How does a small helical protein grip a surface that mixes oily side chains with charges of both signs? The site here, on the quinol monooxygenase YgiN from Actinomycetes, spans a helical stretch and neighbouring strands, where leucine, isoleucine and methionine sit among arginines and glutamates. The binder is a 77-residue minibinder. All structures are computer models, and the effects on binding are predicted by scoring them, not measured.

Target: MTYGRLGRFTAQPGGRDELVAVLRRAAEAMHRDPGCLHYVVGTSQEPDAVWVWEAWTDKAAHDASLEPPEVRETIAAAMPLIAGMSDVAELDVVGGKGLPEEHA

Starting binder: QRRRRRLSPEERERLIREAERMMEIFKEIAAERMRARGEDPEEEGLAEYFIEMTPEEFARFVAYYELYLRLEREAAQ

Modelled complex:
Amino acid sequence: MTYGRLGRFTAQPGGRDELVAVLRRAAEAMHRDPGCLHYVVGTSQEPDAVWVWEAWTDKAAHDASLEPPEVRETIAAAMPLIAGMSDVAELDVVGGKGLPEEHA
Amino acid sequence: QRRRRRLSPEERERLIREAERMMEIFKEIAAERMRARGEDPEEEGLAEYFIEMTPEEFARFVAYYELYLRLEREAAQ
């Protein structure tokens, strides 16, 4: 089952632009991960919020994506910039435009 | 999620402490491996700790970290 993740990070005060830059590096790395279907970083009018939408071929693919040292370095860089996380969902993705009807 | 997160303040604080404890356990496991090969964990950064963990250990660390962030954010509101 295609596995989805949606969440909102609250950046430390003054840290949102840097957090976005770090998460965009994570998103760029996902181009090399065939288990990643989507990794989308967004901001909103809320000044400290950074949203991430992810889609994976399955949960195991998401968990395996944590193996590369590059990804672990990126997460280590992000942690001091994050004050909180909210509006979190883990999804069984049932379909949609830009997604396979069933996962590999 | 909201329905499963109607926690008393005491229950929420207990889970925060448990998440913190679990994150520290995984970091200590990494530190022991560093020491075993002659490195000083006190001189290493967070990235080196994460790289030292197995994929499964790191995935669990991240899950506890995310839980911690959610519970701390809810407590602050």

Each round changes the parent, the best binder so far. Changed residues always belong to the binder, and the residues they touch belong to the target.

Round 1. Arg73, in the binder's third helix, rests against target Met85. What does reversing its charge with Arg73Glu do?

Prediction: The change is expected to help, and this design becomes the parent. Glu73 forms a salt bridge with target Arg8, hydrogen-bonds to Thr10 and lies against Met85 and Ser86. Binder Leu69 also gains a backbone hydrogen bond with Met85. An acid probably suits this spot because it pairs with Arg8, which an arginine would repel.

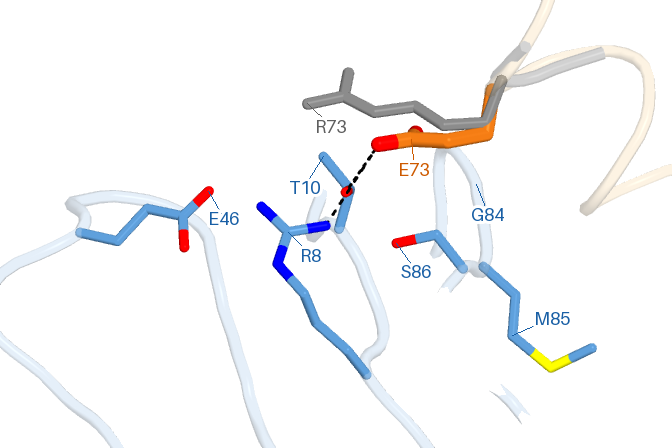
Arg73Glu near target Arg8, Thr10, Met85 and Ser86, with the old side chain gray, the new one orange and the target's residues blue. Throughout, dashed lines are the polar contacts of just the one model drawn; the text follows the consensus of the predictions, so the two can differ.

Round 2. Arg2, in the loop at the binder's N-terminus, has no lasting contact with the target. How does Arg2Gly fare?

Prediction: It is inferior by the score, so the parent stays. Gly2 makes no contact either, yet binder Leu69 loses its backbone bond to target Met85, and binder Arg70 stops touching that residue. The contacts do not explain this distant effect.

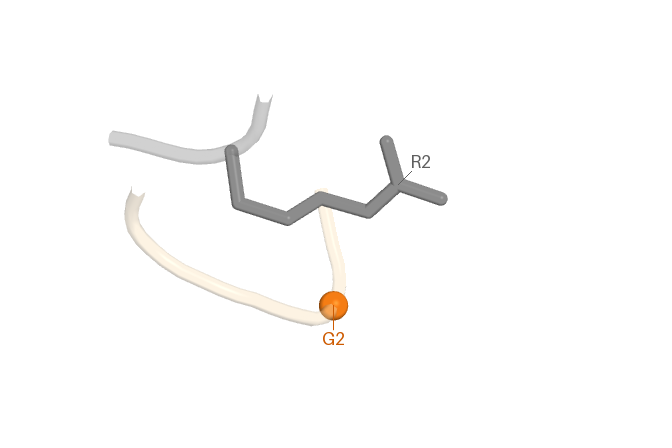
Arg2Gly, with the old binder overlaid on the new pose and no target residue near enough to draw.

Round 3. Second-helix Leu46 touches target Ala76 and Met79, and the backbone of loop residue Met53 bonds to Arg72. Third-helix Phe58 sits against Leu66, Arg72 and Ile75, while Glu73 pairs with Arg8. What follows from Leu46Ala, Met53Ile, Phe58Tyr and Glu73His together?

Prediction: The set is expected to hurt greatly, and no reliable binding position emerges. Less nonpolar bulk at 46 and the loss of the acid at 73 could both contribute.

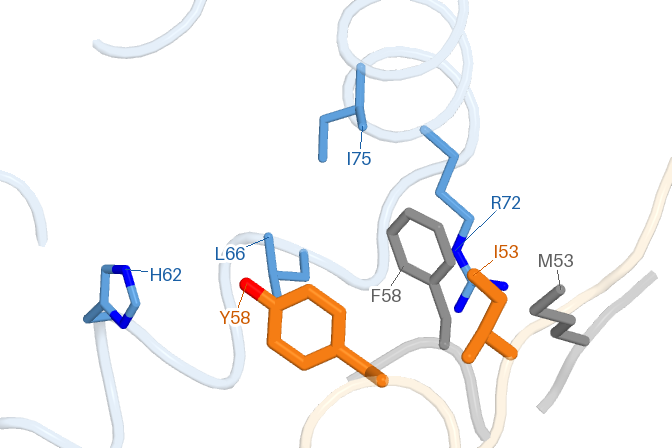
Phe58Tyr and Met53Ile overlaid on the parent's pose, near target His62, Leu66, Arg72 and Ile75.

Round 4. Third-helix Leu69 touches target Ile82, Gly84 and Met85, and bonds to the Met85 backbone. How does Leu69Met compare?

Prediction: The score rates it inferior. Met69 adds contact with target Ala83, but the backbone bond disappears, as does binder Arg70's contact with Met85. Branched leucine may seat this parent better against the strand.

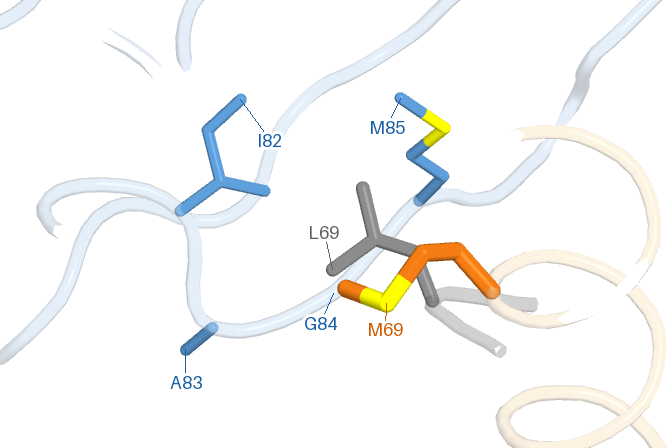
Leu69Met beside target Ile82, Ala83, Gly84 and Met85.

Round 5. Phe58 lies against target Leu66, Arg72 and Ile75. What happens with Phe58Met, which trades a ring for a flexible chain?

Prediction: Expect it to hurt badly. Met58 keeps the same partners, and binder Tyr65 gains a hydrogen bond to the target Met79 backbone. However, binder Val62 leaves target Leu66 and binder Leu69 releases Met85. The rigid ring may position the whole helix in a way methionine cannot.

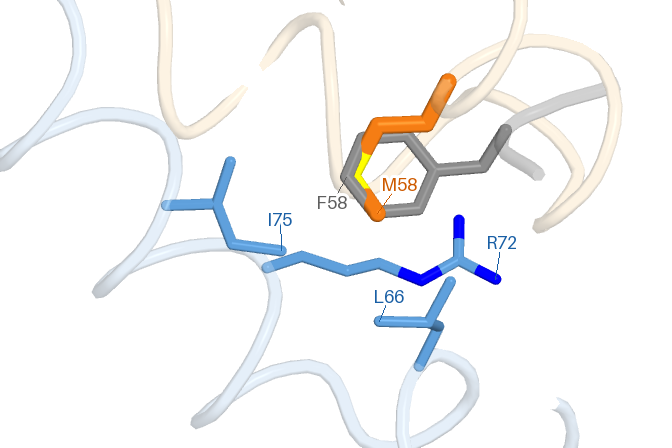
Phe58Met among target Leu66, Arg72 and Ile75.

Round 6. Along the third helix, Phe58 meets target Leu66 and Ile75, Glu66 pairs with Arg5, Leu69 touches Ile82 and Met85, and Glu73 pairs with Arg8. What do Phe58Trp, Glu66Val, Leu69Arg and Glu73Asp do?

Prediction: The variant is far inferior by the score, and its placement is uncertain. Valine cannot make a salt bridge, and arginine brings charge to a nonpolar patch, but neither effect is isolated.

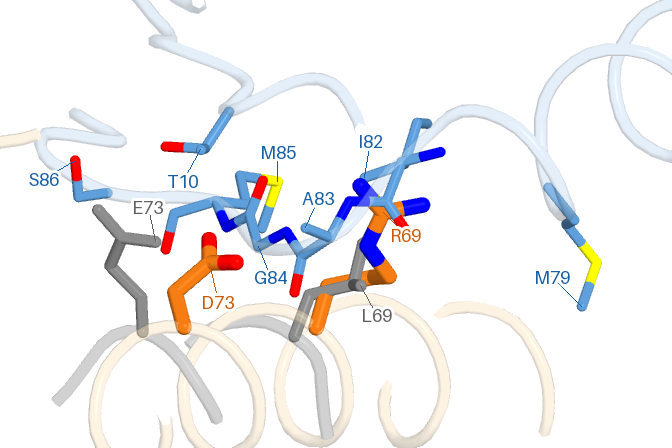
Glu73Asp and Leu69Arg overlaid on the parent's pose, near target Thr10, Ile82 and Met85.

Round 7. Second-helix Ile51 touches target Pro69 and Glu73, and Phe58 meets Leu66, Arg72 and Ile75. In the third helix, Arg70 rests on Met85 and Glu72 grazes Ala83. How do Ile51Ala, Phe58Arg, Arg70Tyr and Glu72Arg fare?

Prediction: They are expected to hurt severely, leaving no trustworthy complex. One possible cause is a positive charge at 58, beside target Arg72.

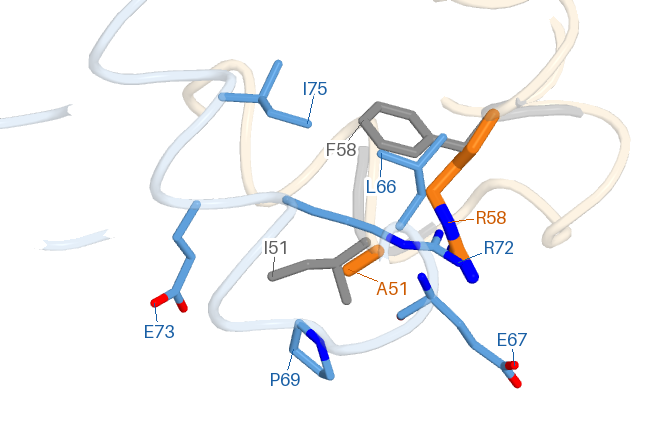
Phe58Arg and Ile51Ala overlaid on the parent's pose, near target Leu66, Pro69, Arg72 and Ile75.

Round 8. Ile51 contacts target Pro69, Phe58 contacts Leu66 and Ile75, Arg70 contacts Met85, and Glu73 pairs with Arg8. What about Ile51Leu, Phe58Asp, Arg70Glu and Glu73Arg?

Prediction: This design is much inferior by the score and finds no dependable placement. It undoes round 1 and puts an acid, costly to bury, against nonpolar side chains. Both plausibly matter.

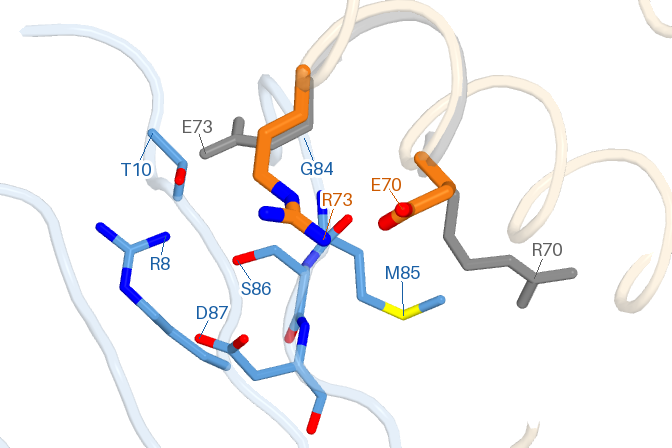
Glu73Arg and Arg70Glu overlaid on the parent's pose, near target Arg8, Thr10, Met85 and Asp87.

Round 9. Second-helix Phe50 covers target Arg72, Ile75, Ala76 and Met79. Third-helix Pro55 touches Glu67, while Glu66 and Glu73 pair with Arg5 and Arg8. What comes of Phe50Tyr, Pro55Ala, Glu66Asp and Glu73Gln?

Prediction: Modest as each looks, together they are expected to hurt greatly, and the binding position is unresolved. Shortening one acid and neutralizing the other may compromise both salt bridges.

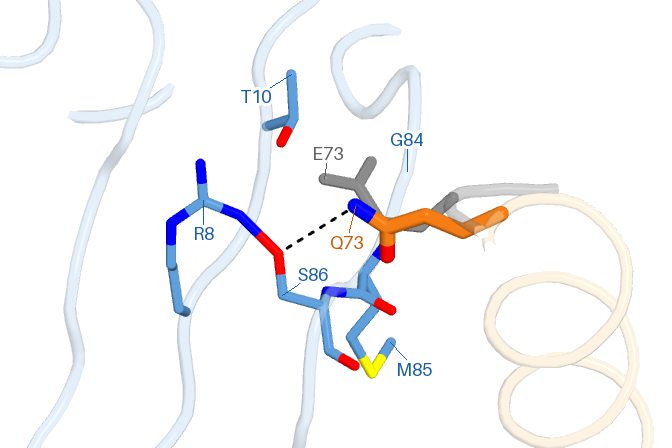
Glu73Gln near target Arg8, Thr10, Met85 and Ser86.

Round 10. In the third helix, Phe58 and Val62 touch target Leu66, Tyr65 touches Met79, and Glu73 pairs with Arg8. How does the binder respond to Phe58Asn, Val62Ala, Tyr65Arg and Glu73Thr?

Prediction: By the score it is far inferior, with no convincing arrangement on the target. Losing two rings and an acid probably removes too much of the contact surface.

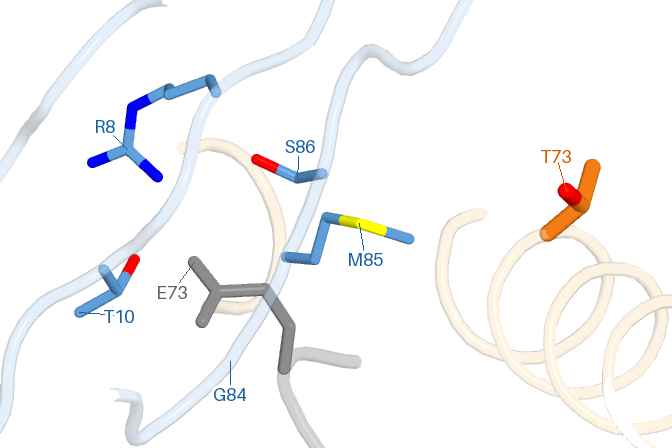
Glu73Thr overlaid on the parent's pose, near target Arg8, Thr10, Met85 and Ser86.

Round 11. Phe58 touches target Leu66, Arg72 and Ile75, its helix neighbour Phe61 touches Met79, Arg70 rests on Met85, and Glu73 bonds to Arg8 and Thr10. What do Phe58Leu, Phe61Tyr, Arg70Asp and Glu73Asp do?

Prediction: The combination should hurt considerably. Tyr61 keeps target Met79, but Leu58 misses Ile75, Asp70 only brushes Met85, and Asp73 has no lasting partner. Binder Leu69 also loses its backbone bond. Aspartate may be too short to replace glutamate at 73, though the changes cannot be separated.

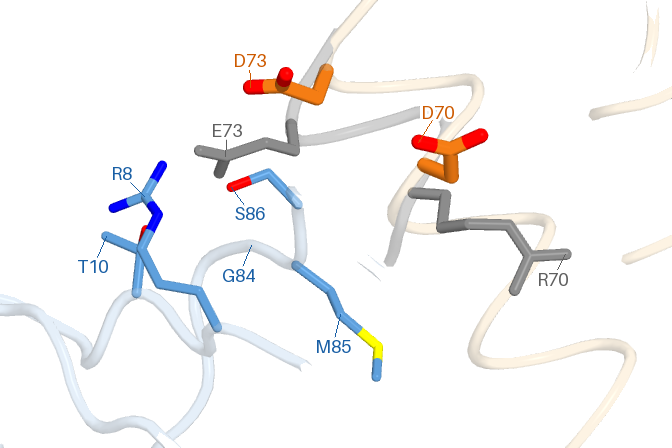
Glu73Asp and Arg70Asp near target Arg8, Thr10 and Met85.

Round 12. Phe58 sits against target Leu66, Arg72 and Ile75. What is the effect of adding a hydroxyl with Phe58Tyr alone?

Prediction: It is expected to hurt a great deal. Tyr58 misses target Ile75, and binder Ile51 and Pro55 lose contacts with the target's helical stretch, although binder Arg70 gains a salt bridge with Asp87. Alongside round 5, this suggests a site that fits phenylalanine's particular shape and nonpolar character.

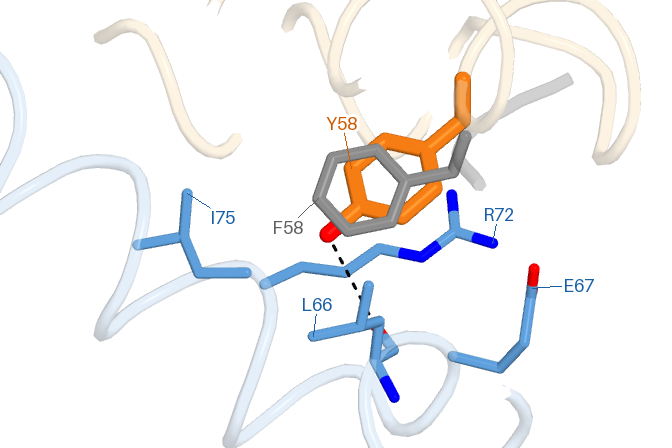
Phe58Tyr near target Leu66, Glu67, Arg72 and Ile75.

Round 13. Phe50 spreads over target Arg72, Ile75, Ala76 and Met79, and its backbone bonds to Arg72. How does Phe50Val compare?

Prediction: Valine is far inferior by the score. It keeps both interactions with target Arg72 but misses the other three residues, and small gains along the third helix do not compensate. It seems too small to cover this patch.

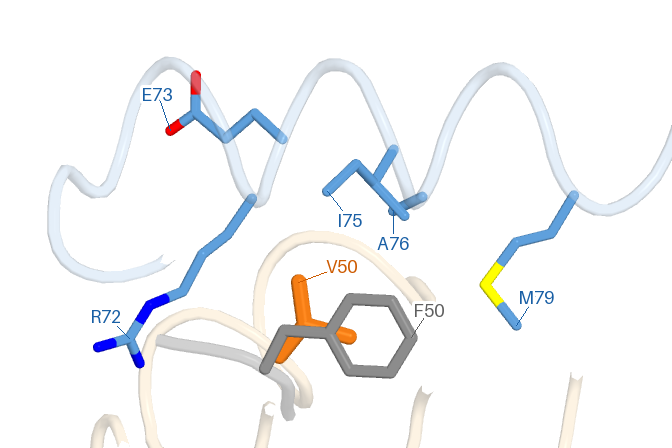
Phe50Val beside target Arg72, Ile75, Ala76 and Met79.

Round 14. Phe50 covers target Ile75, Ala76 and Met79, Pro55 touches Glu67, Val62 touches Leu66, and Glu73 pairs with Arg8. What results from Phe50Val, Pro55Lys, Val62Arg and Glu73His?

Prediction: These are expected to hurt heavily, and the model cannot place the binder with confidence. Phe50Val is costly by itself, so the others' share is unknown.

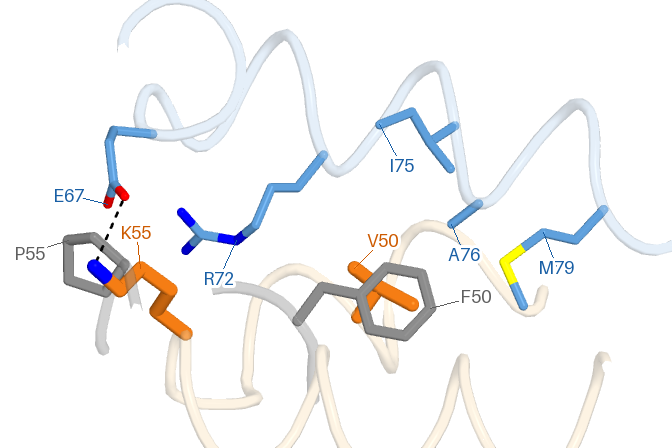
Phe50Val and Pro55Lys near target Glu67, Arg72, Ile75, Ala76 and Met79.

Round 15. Loop residue Glu39 has no steady partner. Pro55 touches target Glu67, Tyr65 touches Met79, and Leu69 lies along Ile82, Gly84 and Met85. How do Glu39Ile, Pro55Val, Tyr65Trp and Leu69Met fare?

Prediction: The design is superior by the score and becomes the parent, with all four changes kept. Ile39 makes no contact, Val55 adds target Leu66, and Trp65 reaches Phe9, Ile82 and Met85 as well as Met79. Met69 adds Ala83 and loses the backbone bond, while binder Glu73 now bonds to the Met85 backbone. Broader nonpolar coverage is a plausible reason, but no single change can take the credit. Leu69Met alone is unfavorable in round 4, so it is either offset or helped by its companions.

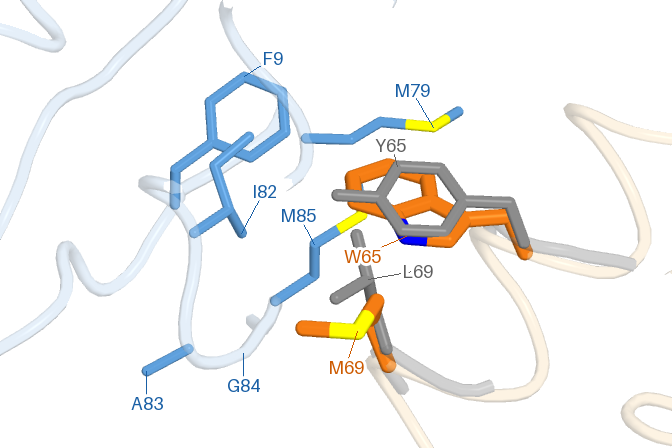
Leu69Met and Tyr65Trp near target Phe9, Met79, Ile82 and Met85.

Round 16. N-terminal Gln1 has no steady partner. Phe58 meets target Leu66, Arg72 and Ile75, the adjacent Ala59 skims Leu66, and Met69 lies along Ile82 through Met85. What do Gln1Thr, Phe58Asp, Ala59Ile and Met69Ile do?

Prediction: Expect them to hurt sharply, with no credible bound arrangement. Replacing the ring at 58 with an acid is a likely contributor.

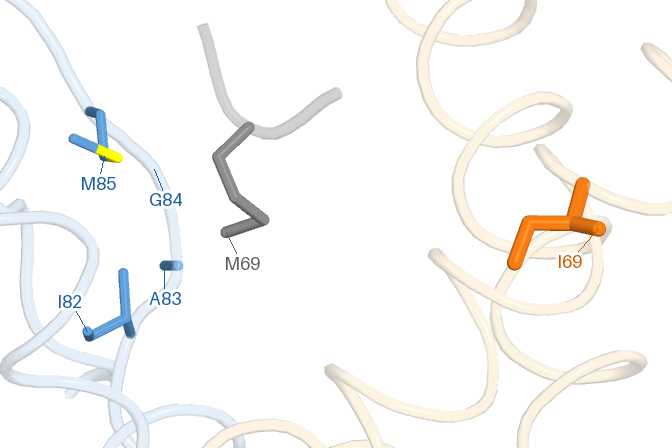
Met69Ile overlaid on the parent's pose, beside target Ile82, Ala83, Gly84 and Met85.

Round 17. Leu46 touches target Ala76, Val55 touches Leu66 and Glu67, Glu66 pairs with Arg5, and Arg70 rests on Met85 and Val88. What follows from Leu46Phe, Val55Ile, Glu66Gly and Arg70Asn?

Prediction: The score finds this variant greatly inferior, and its position is in doubt. Glycine cannot form the salt bridge and tends to loosen helices, which may be part of the cause.

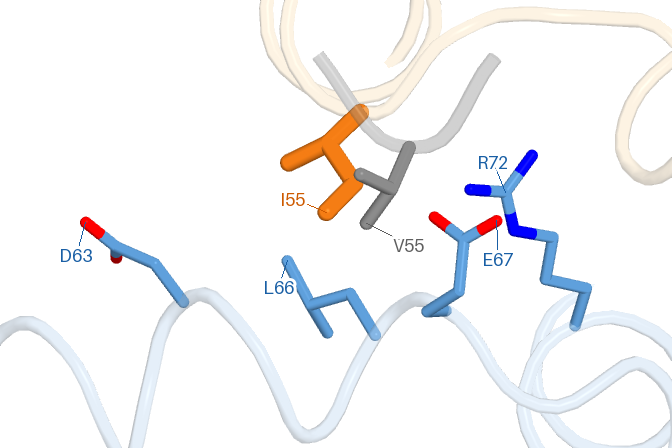
Val55Ile near target Asp63, Leu66, Glu67 and Arg72.

Round 18. In this parent, Leu46 touches only target Ala76. What does Leu46Ala do alone?

Prediction: It is expected to hurt greatly, and no reliable complex forms in the model. That small contact hardly explains the loss. Leucine may also support the binder's own fold.

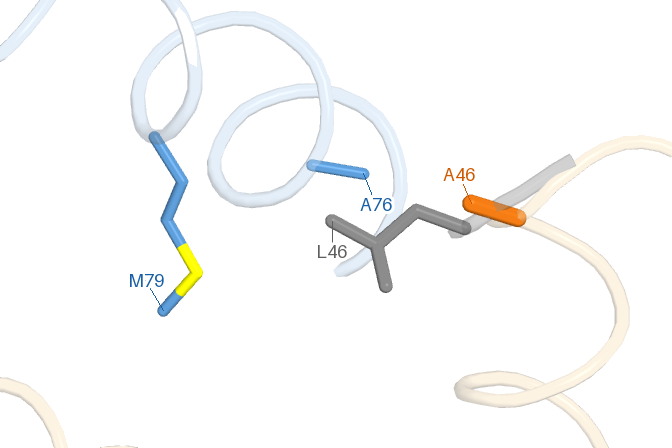
Leu46Ala overlaid on the parent's pose, near target Ala76 and Met79.

The best design comes from round 15 and carries Glu39Ile, Pro55Val, Tyr65Trp, Leu69Met and Arg73Glu. It is far superior to the start by the score, and its interface is modelled with confidence.

Final binder: QRRRRRLSPEERERLIREAERMMEIFKEIAAERMRARGIDPEEEGLAEYFIEMTVEEFARFVAYWELYMRLEEEAAQ

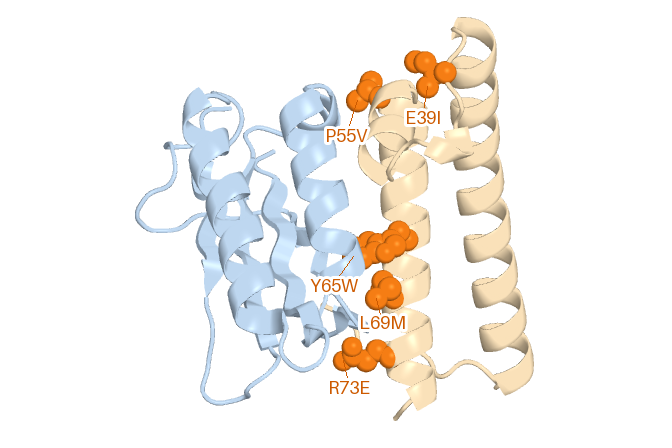
The final complex, with the target pale blue, the binder pale orange and the side chains that differ from the start as orange spheres.

What does this target want from a binder? Against its helical stretch, the predictions favor phenylalanine at binder positions 50 and 58, covering target Leu66, Arg72, Ile75, Ala76 and Met79, with leucine kept at 46. Against its strands, they favor glutamate at binder position 73, pairing with target Arg8 and bonding to Thr10. The best model also has binder Glu66 paired with target Arg5, and nonpolar Val55, Trp65 and Met69 broadening the contact, although their benefit appears only in a set that includes Ile39.

The predictions disfavor shrinking binder residues 46 or 50, replacing Phe58 even with methionine or tyrosine, and putting arginine at 73. Every combination that shortens or removes either salt-bridging glutamate also fares poorly, though other changes may share the blame.